The target is 8-oxo-dGTP diphosphatase from Actinomycetes.

Target sequence: MAKRINVVGAVLTEGTKVLAAQRGEAMSLAGFWEFPGGKIEHGETPQQALRRELQEELLCTAEIGEKVTTTEYDYDFGTVILTTFFGTIVDQEPTLTEHAEVRWVEAAELANLPWAPADVPAVDLVVAHFAA

Starting nanobody, numbered sequentially along the chain: QVQLVESGGGMVQPGGSLRLSCAASGFTFDNYYESWVRRAPGKGPEWVSSIVHDGGIILYADSVKGRFTISRDNAKNTLYLQMNSLKPEDTALYYCAKHKLDPTDKDVDWGQGTQVTVSS

Predicted starting complex, target first:
């Protein structure tokens, strides 16, 4: 049976800008861009998982807001089920631990980055949100 | 058994060029994303470039854009990095890497690396 993996991702905003993170050398899909996040672990709510992942990956704390979407994307290894949330960083600027780069990107320009395939539907909704 | 063997490194003056190769065996090469990673003296690993299985998407670190070109020849199971306009800061041990497709997997297969030294 193909794997099904539940992951969360943060759409971190600052004004009209959104934080995008470039996957690093030790990650699969190295060089692709993503919303920072990771797997939901046993016993976690999606919001708990997202707060934990942001601390681990970026060493920051975010207030997690409304859900953006939940989407599925079929890779050859299995299906990624990505739930994304809006959020705002409340303590300090992101610090890289595993990502190759983080970048605050104008929402209108998000689609110009080479996003990981599972993230693309959420990117489209975020772009539309800021255009409204 | 997965094997990745880098070659083509050497000493070159600033502004020079080198072409790196990575010979791959022990897996189905055209089913994987491949990348180049470098480690400069006294520094941690730095992602350089990636290429998807069919070559349709190619990504570069900002520090090498316009100077380096990644390519792959799936018939020969070989990954390439053409490095032009080399700078002293490009001095590093260069590795090719095979990545699994699972975005949550951190297992990466590495070669032993090939040394590139850019100095006058």
């Amino acid at each position: 049976m193909a794997k099904r993996i539940n992951v969360v991702g943060a759409v971190l905003t600052e004004g009209t800008k959104v934080l995008a993170a470039q996957r690093g050398e030790a990650m699969s899909l190295a060089g692709f861009w993503e919303f920072p996040g990771g797997k939901i672990e046993h016993g976690e709510t999606p919001q708990q998982a997202l707060r934990r992942e942001l601390q681990e990956e970026l060493l920051c704390t975010a207030e997690i807001g409304e859900k953006v979407t939940t989407t599925e994307y079929d890779y050859d290894f299995g299906t990624v089920i990505l739930t994304t949330f809006f959020g705002t960083i409340v303590d300090q600027e992101p610090t890289l631990t595993e990502h190759a780069e983080v970048r605050w990107v104008e929402a209108a320009e998000l689609a110009n980055l080479p996003w990981a395939p599972a993230d693309v539907p959420a990117v489209d909704l975020v772009v539309a949100h800021f255009a409204a | 058994q997965v094997q990745l063997v880098e070659s083509g490194g050497g000493m070159v003056q600033p502004g020079g060029s080198l072409r790196l190769s990575c010979a791959a065996s022990g897996f189905t090469f055209d089913n994987y994303y491949e990348s180049w990673v470098r480690r400069a003296p006294g520094k941690g690993p730095e992602w350089v470039s990636s290429i998807v299985h069919d070559g349709g998407i190619i990504l570069y670190a900002d520090s090498v854009k316009g100077r380096f070109t990644i390519s792959r020849d799936n018939a020969k199971n070989t990954l390439y990095l053409q490095m032009n306009s080399l700078k002293p800061e490009d001095t590093a041990l260069y590795y090719c890497a095979k990545h699994k497709l699972d975005p949550t997997d951190k297992d990466v297969d590495w070669g032993q690396g090939t040394q590139v030294t850019v100095s006058s």

All structures and effects on binding described here are computed predictions, and none was measured.

## Design 1: Asp30Ser

Binding was evaluated for Asp30Ser, which was predicted to help. Neither side chain at this CDR1 position made steady contact with the target, so the contacts do not explain the gain. This design became the incumbent, the best so far and the basis for the next change.

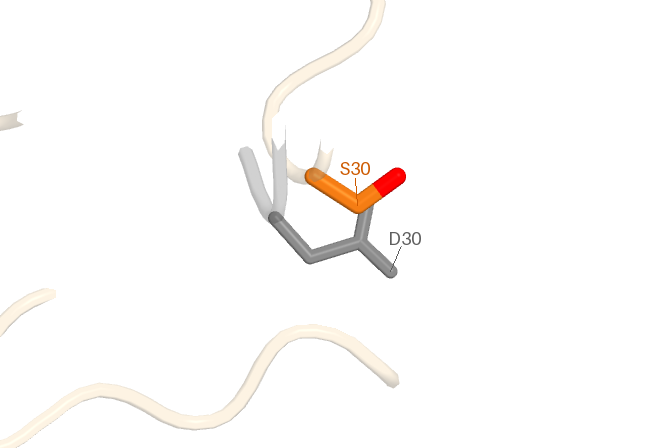
Asp30Ser, with the old side chain gray and the new one orange; target residues, blue in close-ups, are too distant to appear here. Throughout, dashed lines are the polar contacts of just the one model drawn; the text counts only contacts that most of the models share.

## Design 2: Ile57Tyr

As a variant of the incumbent, Ile57Tyr was a weaker predicted binder. Ile57 in CDR2 had rested against target Phe32, whereas tyrosine found no lasting partner. The compact aliphatic side chain probably fitted that ring better than a large aromatic one. Ile57 stayed.

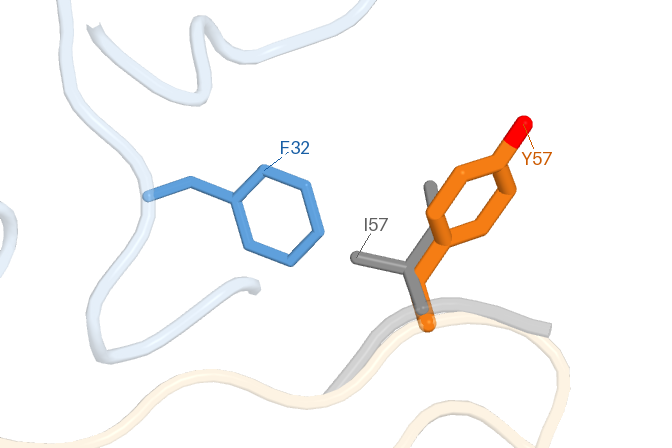
Ile57Tyr beside target Phe32.

## Design 3: Ser35Arg

Predicted binding went down sharply with Ser35Arg. Ser35 in CDR1 had no steady target contact, yet with arginine the nanobody could not be placed confidently. There may have been too little room for a long, charged side chain. Serine was retained.

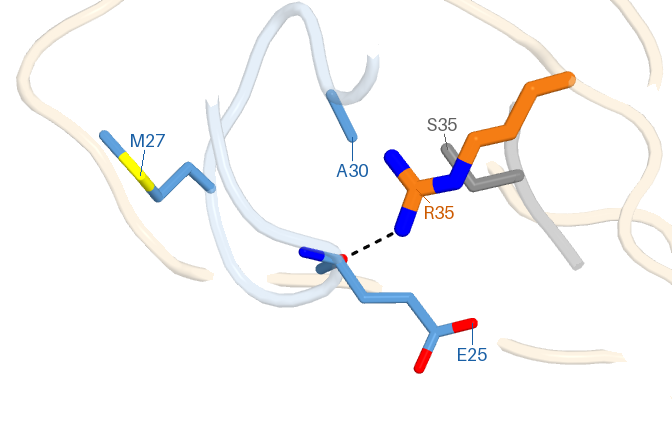
Ser35Arg with target Glu25, Met27 and Ala30.

## Design 4: Asp102Arg

Per the model, Asp102Arg probably lowered affinity greatly. Asp102 in CDR3 had formed a salt bridge with target Lys3, made a backbone hydrogen bond to target Ser28 and touched target Phe77. Arginine gave no reliable complex, perhaps because it added bulk and put a positive charge near the lysine. The incumbent stood.

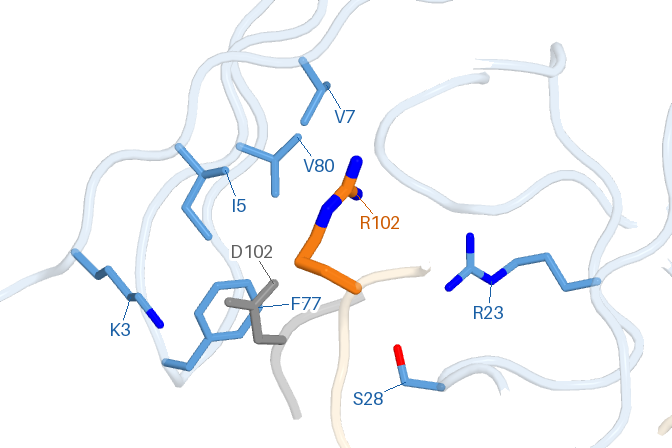
Asp102Arg laid onto the earlier pose, near target Lys3, Ser28 and Phe77.

## Design 5: Ile57Phe

In terms of predicted binding, Ile57Phe was a step backward from the incumbent. Isoleucine's contact with target Phe32 gave way to an uncertain binding arrangement. Since phenylalanine and tyrosine both fared worse, ring size or shape was a likelier problem than tyrosine's hydroxyl. Ile57 was kept.

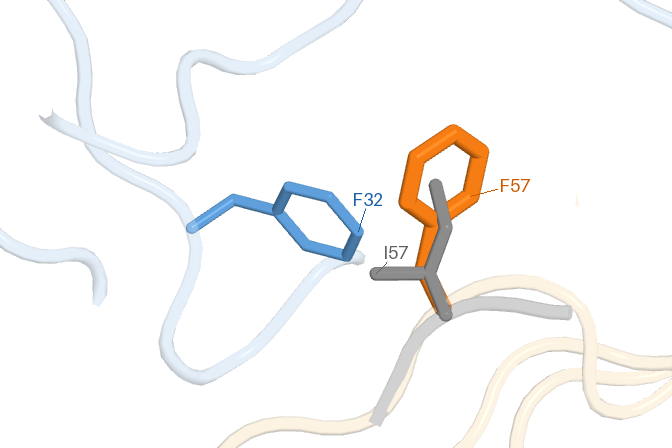
Ile57Phe laid onto the earlier pose, beside target Phe32.

## Design 6: Ile58Thr

With Ile58Thr, the nanobody was expected to bind more avidly. Neither residue at this CDR2 position engaged the target steadily, although binder Lys106 gained a salt bridge with target Glu57. Any benefit of the smaller, more polar side chain was presumably indirect. The change was carried forward.

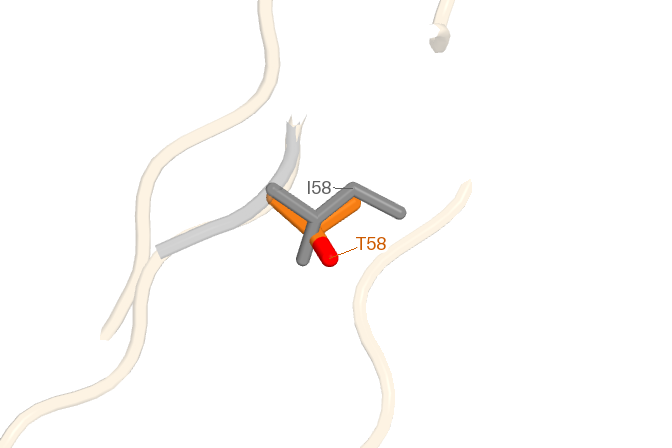
Ile58Thr, with no target residue close enough to draw.

## Design 7: Leu59Glu

When evaluated, Leu59Glu hurt predicted binding badly. Leu59 in CDR2 had nestled against target Gly31, Phe32 and Pro114, and the glutamate variant had no dependable placement. Burying a charge against this nonpolar patch was probably costly. Leucine remained.

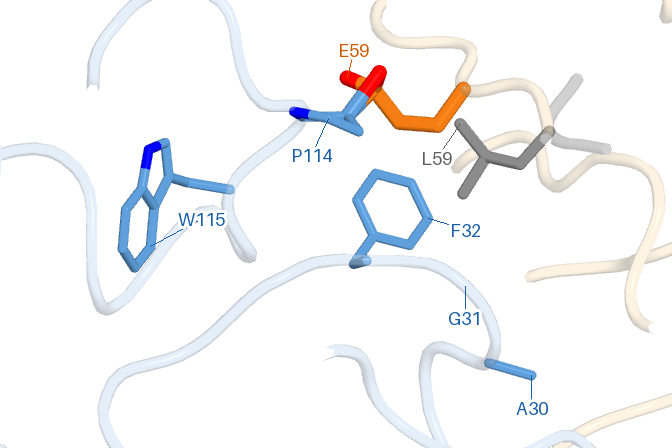
Leu59Glu with target Gly31, Phe32 and Pro114.

## Design 8: Ser50Val

Ser50Val made a far weaker predicted binder than the incumbent. Ser50 in CDR2 had hydrogen-bonded to the backbone of target Ala30. Valine has no hydroxyl to make that bond, which may be why its complex could not be modelled with confidence. The change was dropped.

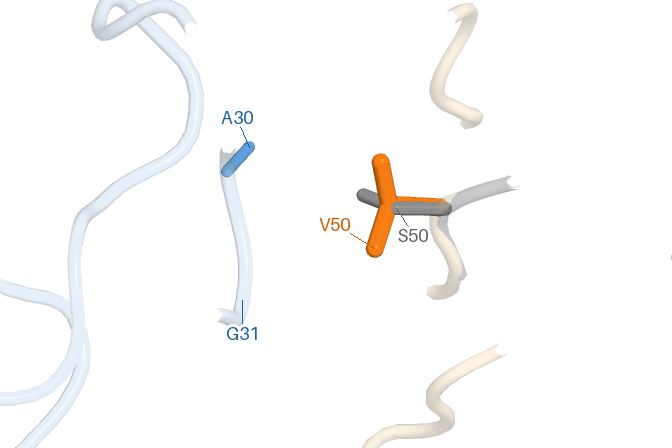
Ser50Val laid onto the earlier pose, near target Ala30 and Gly31.

## Design 9: Asp102Tyr

Computed binding fell steeply with Asp102Tyr. Where aspartate had engaged target Lys3, Ser28 and Phe77, tyrosine left the nanobody's position unresolved. Tyrosine is neutral, so repulsion alone could not explain both this result and arginine's. Added bulk or the loss of the acid could. Asp102 stayed.

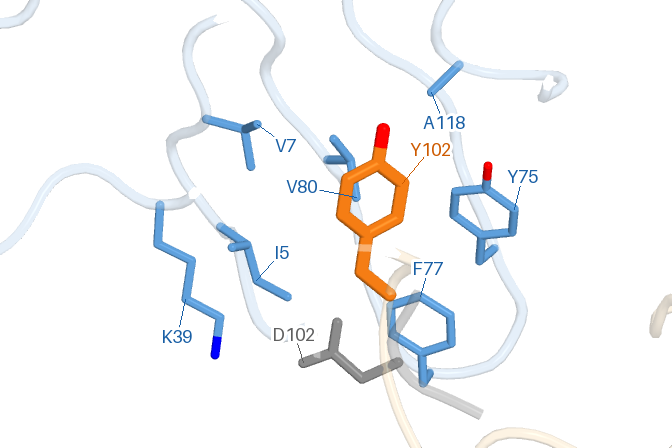
Asp102Tyr with target Ile5, Tyr75, Phe77 and Val80.

## Design 10: Lys100Ser

According to the model, Lys100Ser probably boosted affinity. Both residues at this CDR3 position only grazed target Ser28, while binder Lys106 lost its salt bridge with target Glu57 and its close fit against target Glu98. These contacts do not account for the gain, but they suggest that the bridge was dispensable. This design became the incumbent.

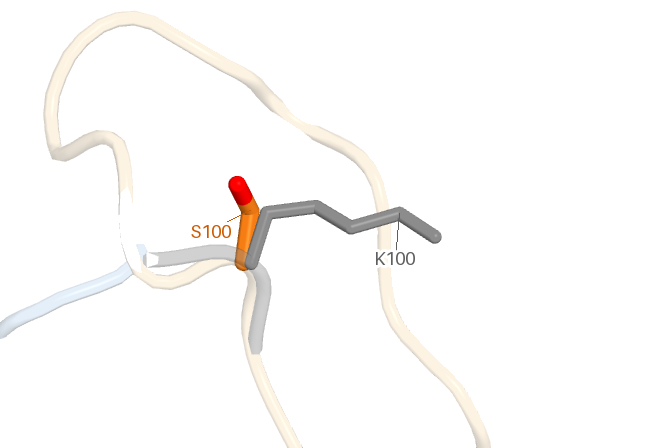
Lys100Ser, with no target residue near enough to show.

## Design 11: Leu101Val

For predicted binding, Leu101Val was a step back. Leucine in CDR3 had only brushed target Phe77, and valine sat more firmly against it. Binder Pro103 gained a backbone hydrogen bond to target Ser28, while binder His99 lost contact with target Ala26. A closer local contact thus did not ensure a better interface overall, and Leu101 was kept.

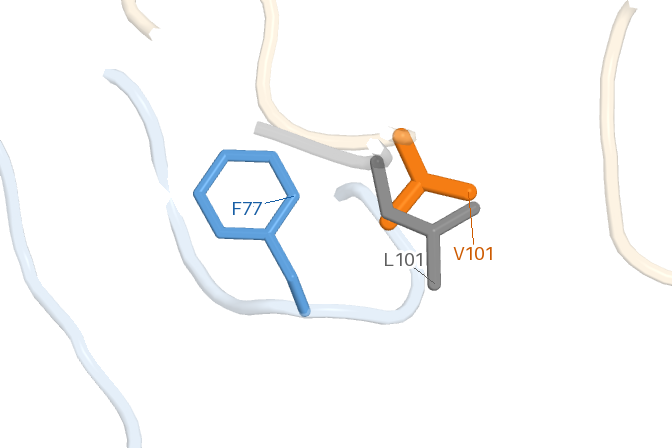
Leu101Val beside target Phe77.

## Design 12: Tyr33Gln and Glu34Met

With Tyr33Gln and Glu34Met together in CDR1, the nanobody was predicted to bind more avidly. Tyr33 had leaned on target Leu29 and Phe32. Glutamine kept the Leu29 contact and hydrogen-bonded to the target backbone at Leu29 and Ala30, a role that suits its amide. Position 34 had no steady target contact before or after.

Elsewhere, binder Trp47 reached target Ala100 and binder Pro103 gained a backbone hydrogen bond to target Ser28, while binder His99 lost target Ala26. Neither change was tested alone, so the credit cannot be divided. Both were carried forward.

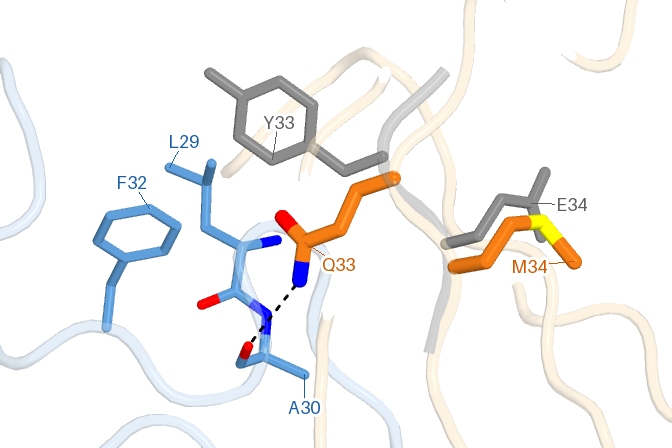
Tyr33Gln and Glu34Met with target Leu29, Ala30 and Phe32.

## Design 13: Ser50Val

Ser50Val was evaluated on the new incumbent and again hurt predicted binding severely. This time valine lay against target Ala30, but without serine's hydrogen bond. Binder Trp47 also lost target Ala100, and binder Pro103 lost its bond to target Ser28. Nonpolar contact apparently could not replace the hydroxyl, and Ser50 remained.

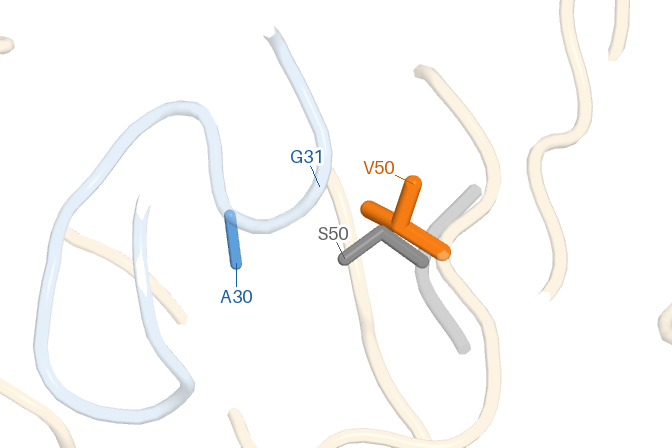
Ser50Val with target Ala30 and Gly31.

## Design 14: Val108Ala

As a variant of the incumbent, Val108Ala was a stronger predicted binder. Alanine preserved valine's contact with target Ala26 while other CDR3 contacts shifted. Binder Ser100 and Asp105 gained backbone hydrogen bonds with target Ser28, and binder Lys106 regained its bridge to target Glu57.

In exchange, binder Asp102 lost its bridge to target Lys3, and binder Pro103 lost its links to target Ser28 and Leu29. The smaller side chain may have let the loop settle more favorably. The change was adopted.

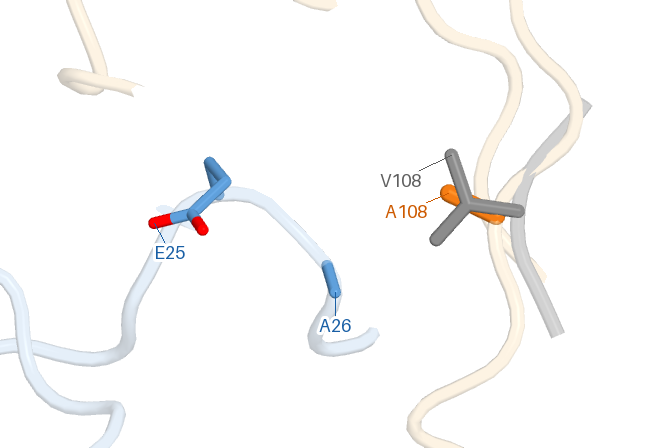
Val108Ala with target Glu25 and Ala26.

## Design 15: Asp102Met

Modelled binding went down with Asp102Met. Methionine kept the backbone bond to target Ser28 and the contact with target Phe77, and also touched target Lys3 and Ile5, but binder Lys106 lost its bridge to target Glu57. A flexible, neutral chain may have been easier to accommodate than arginine or tyrosine, yet the small acid was still preferred and stayed.

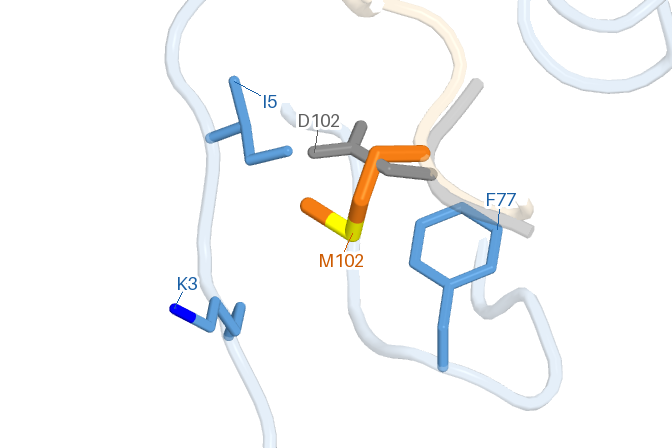
Asp102Met with target Lys3, Ile5 and Phe77.

## Design 16: Asp105Leu

Per the model, Asp105Leu probably lowered affinity. The main-chain hydrogen bond between this CDR3 position and target Ser28 survived, and binder Pro103 gained contact with target Leu29. The contacts leave the decline unexplained, though aspartate may have better suited the loop's shape or exposure to water. The incumbent stood.

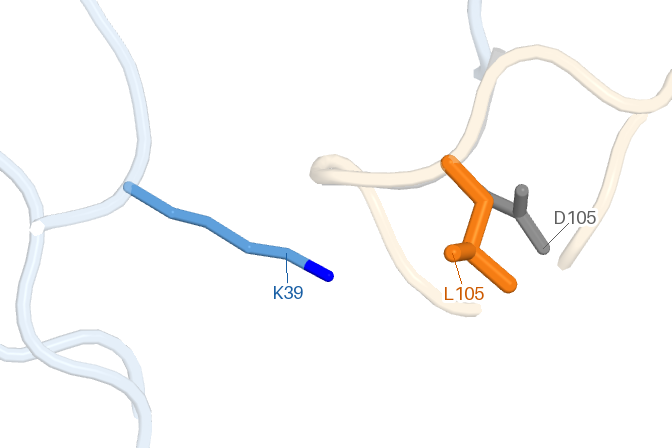
Asp105Leu near target Lys39.

## Design 17: Gln33Arg and Pro103Ser

In terms of predicted binding, Gln33Arg with Pro103Ser was a large step backward. Gln33 had bonded to the target backbone at Leu29 and Ala30. Pro103 in CDR3 had made a backbone hydrogen bond to target Arg23 and rested against target Tyr75 and Phe77. With both replaced, no trustworthy complex emerged. Either change could have been responsible, and neither was kept.

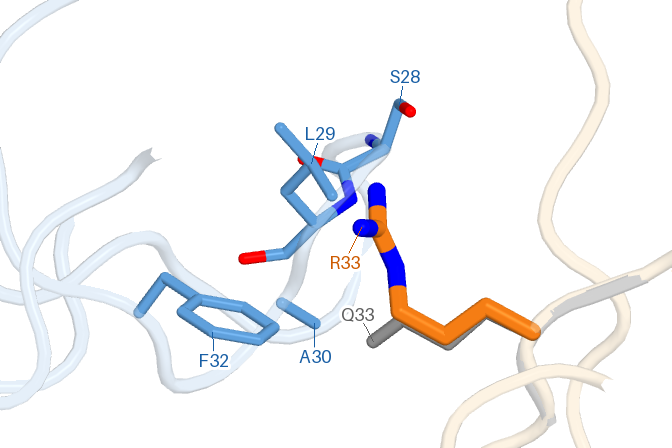
Gln33Arg laid onto the earlier pose, near target Ser28, Leu29, Ala30 and Phe32.

## Design 18: Pro103Gln

With Pro103Gln, the nanobody was expected to bind far less avidly. Glutamine retained proline's contacts with target Arg23, Tyr75 and Phe77, added hydrogen bonds to target Ser28 and Tyr75, and touched target Leu29. Binder Asp102 regained its bridge to target Lys3, while binder Ser100 lost its bond to target Ser28. Proline's rigidity may have mattered more than the added contacts, and it was retained.

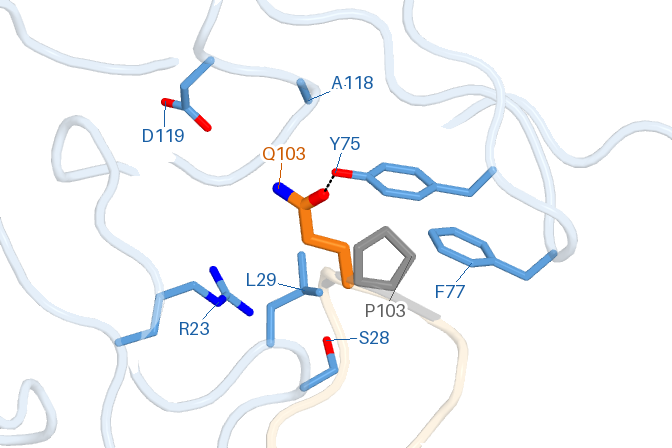
Pro103Gln with target Arg23, Ser28, Leu29, Tyr75 and Phe77.

## What the predictions favor

The best variant was design 14, predicted to bind far better than the start. It carried Asp30Ser, Tyr33Gln, Glu34Met, Ile58Thr, Lys100Ser and Val108Ala.

Final sequence: QVQLVESGGGMVQPGGSLRLSCAASGFTFSNYQMSWVRRAPGKGPEWVSSIVHDGGITLYADSVKGRFTISRDNAKNTLYLQMNSLKPEDTALYYCAKHSLDPTDKDADWGQGTQVTVSS

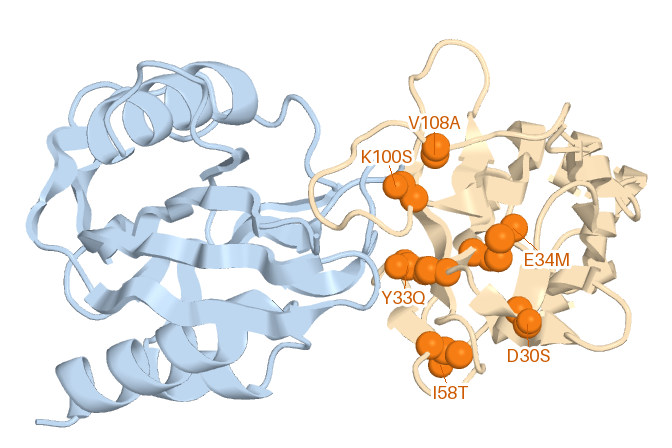
The final complex, with the target pale blue, the binder pale orange and the side chains that differ from the start as orange spheres.

The predictions favor a binder that hydrogen-bonds along the target loop from Met27 to Ala30, using binder Gln33, Ser50 and His99 and the CDR3 backbone. Beside that loop, target Phe32 suits the aliphatic side chains of binder Val52, Ile57 and Leu59. In CDR3, a small acid at 102 and proline at 103 are preferred against target Phe77. Framework Val37, Pro45, Trp47 and Trp110 surround target Glu25, while binder Asp62 pairs with target Arg103 and binder Lys106 with target Glu57 and Glu98, though none of these positions was varied.

Smaller residues are favored at binder positions 30, 58, 100 and 108. The predictions argue against aromatic rings at 57, arginine at 35, glutamate at 59, valine at 50 or 101, leucine at 105, larger residues at 102 and replacing Pro103, even when the substitute makes more contacts.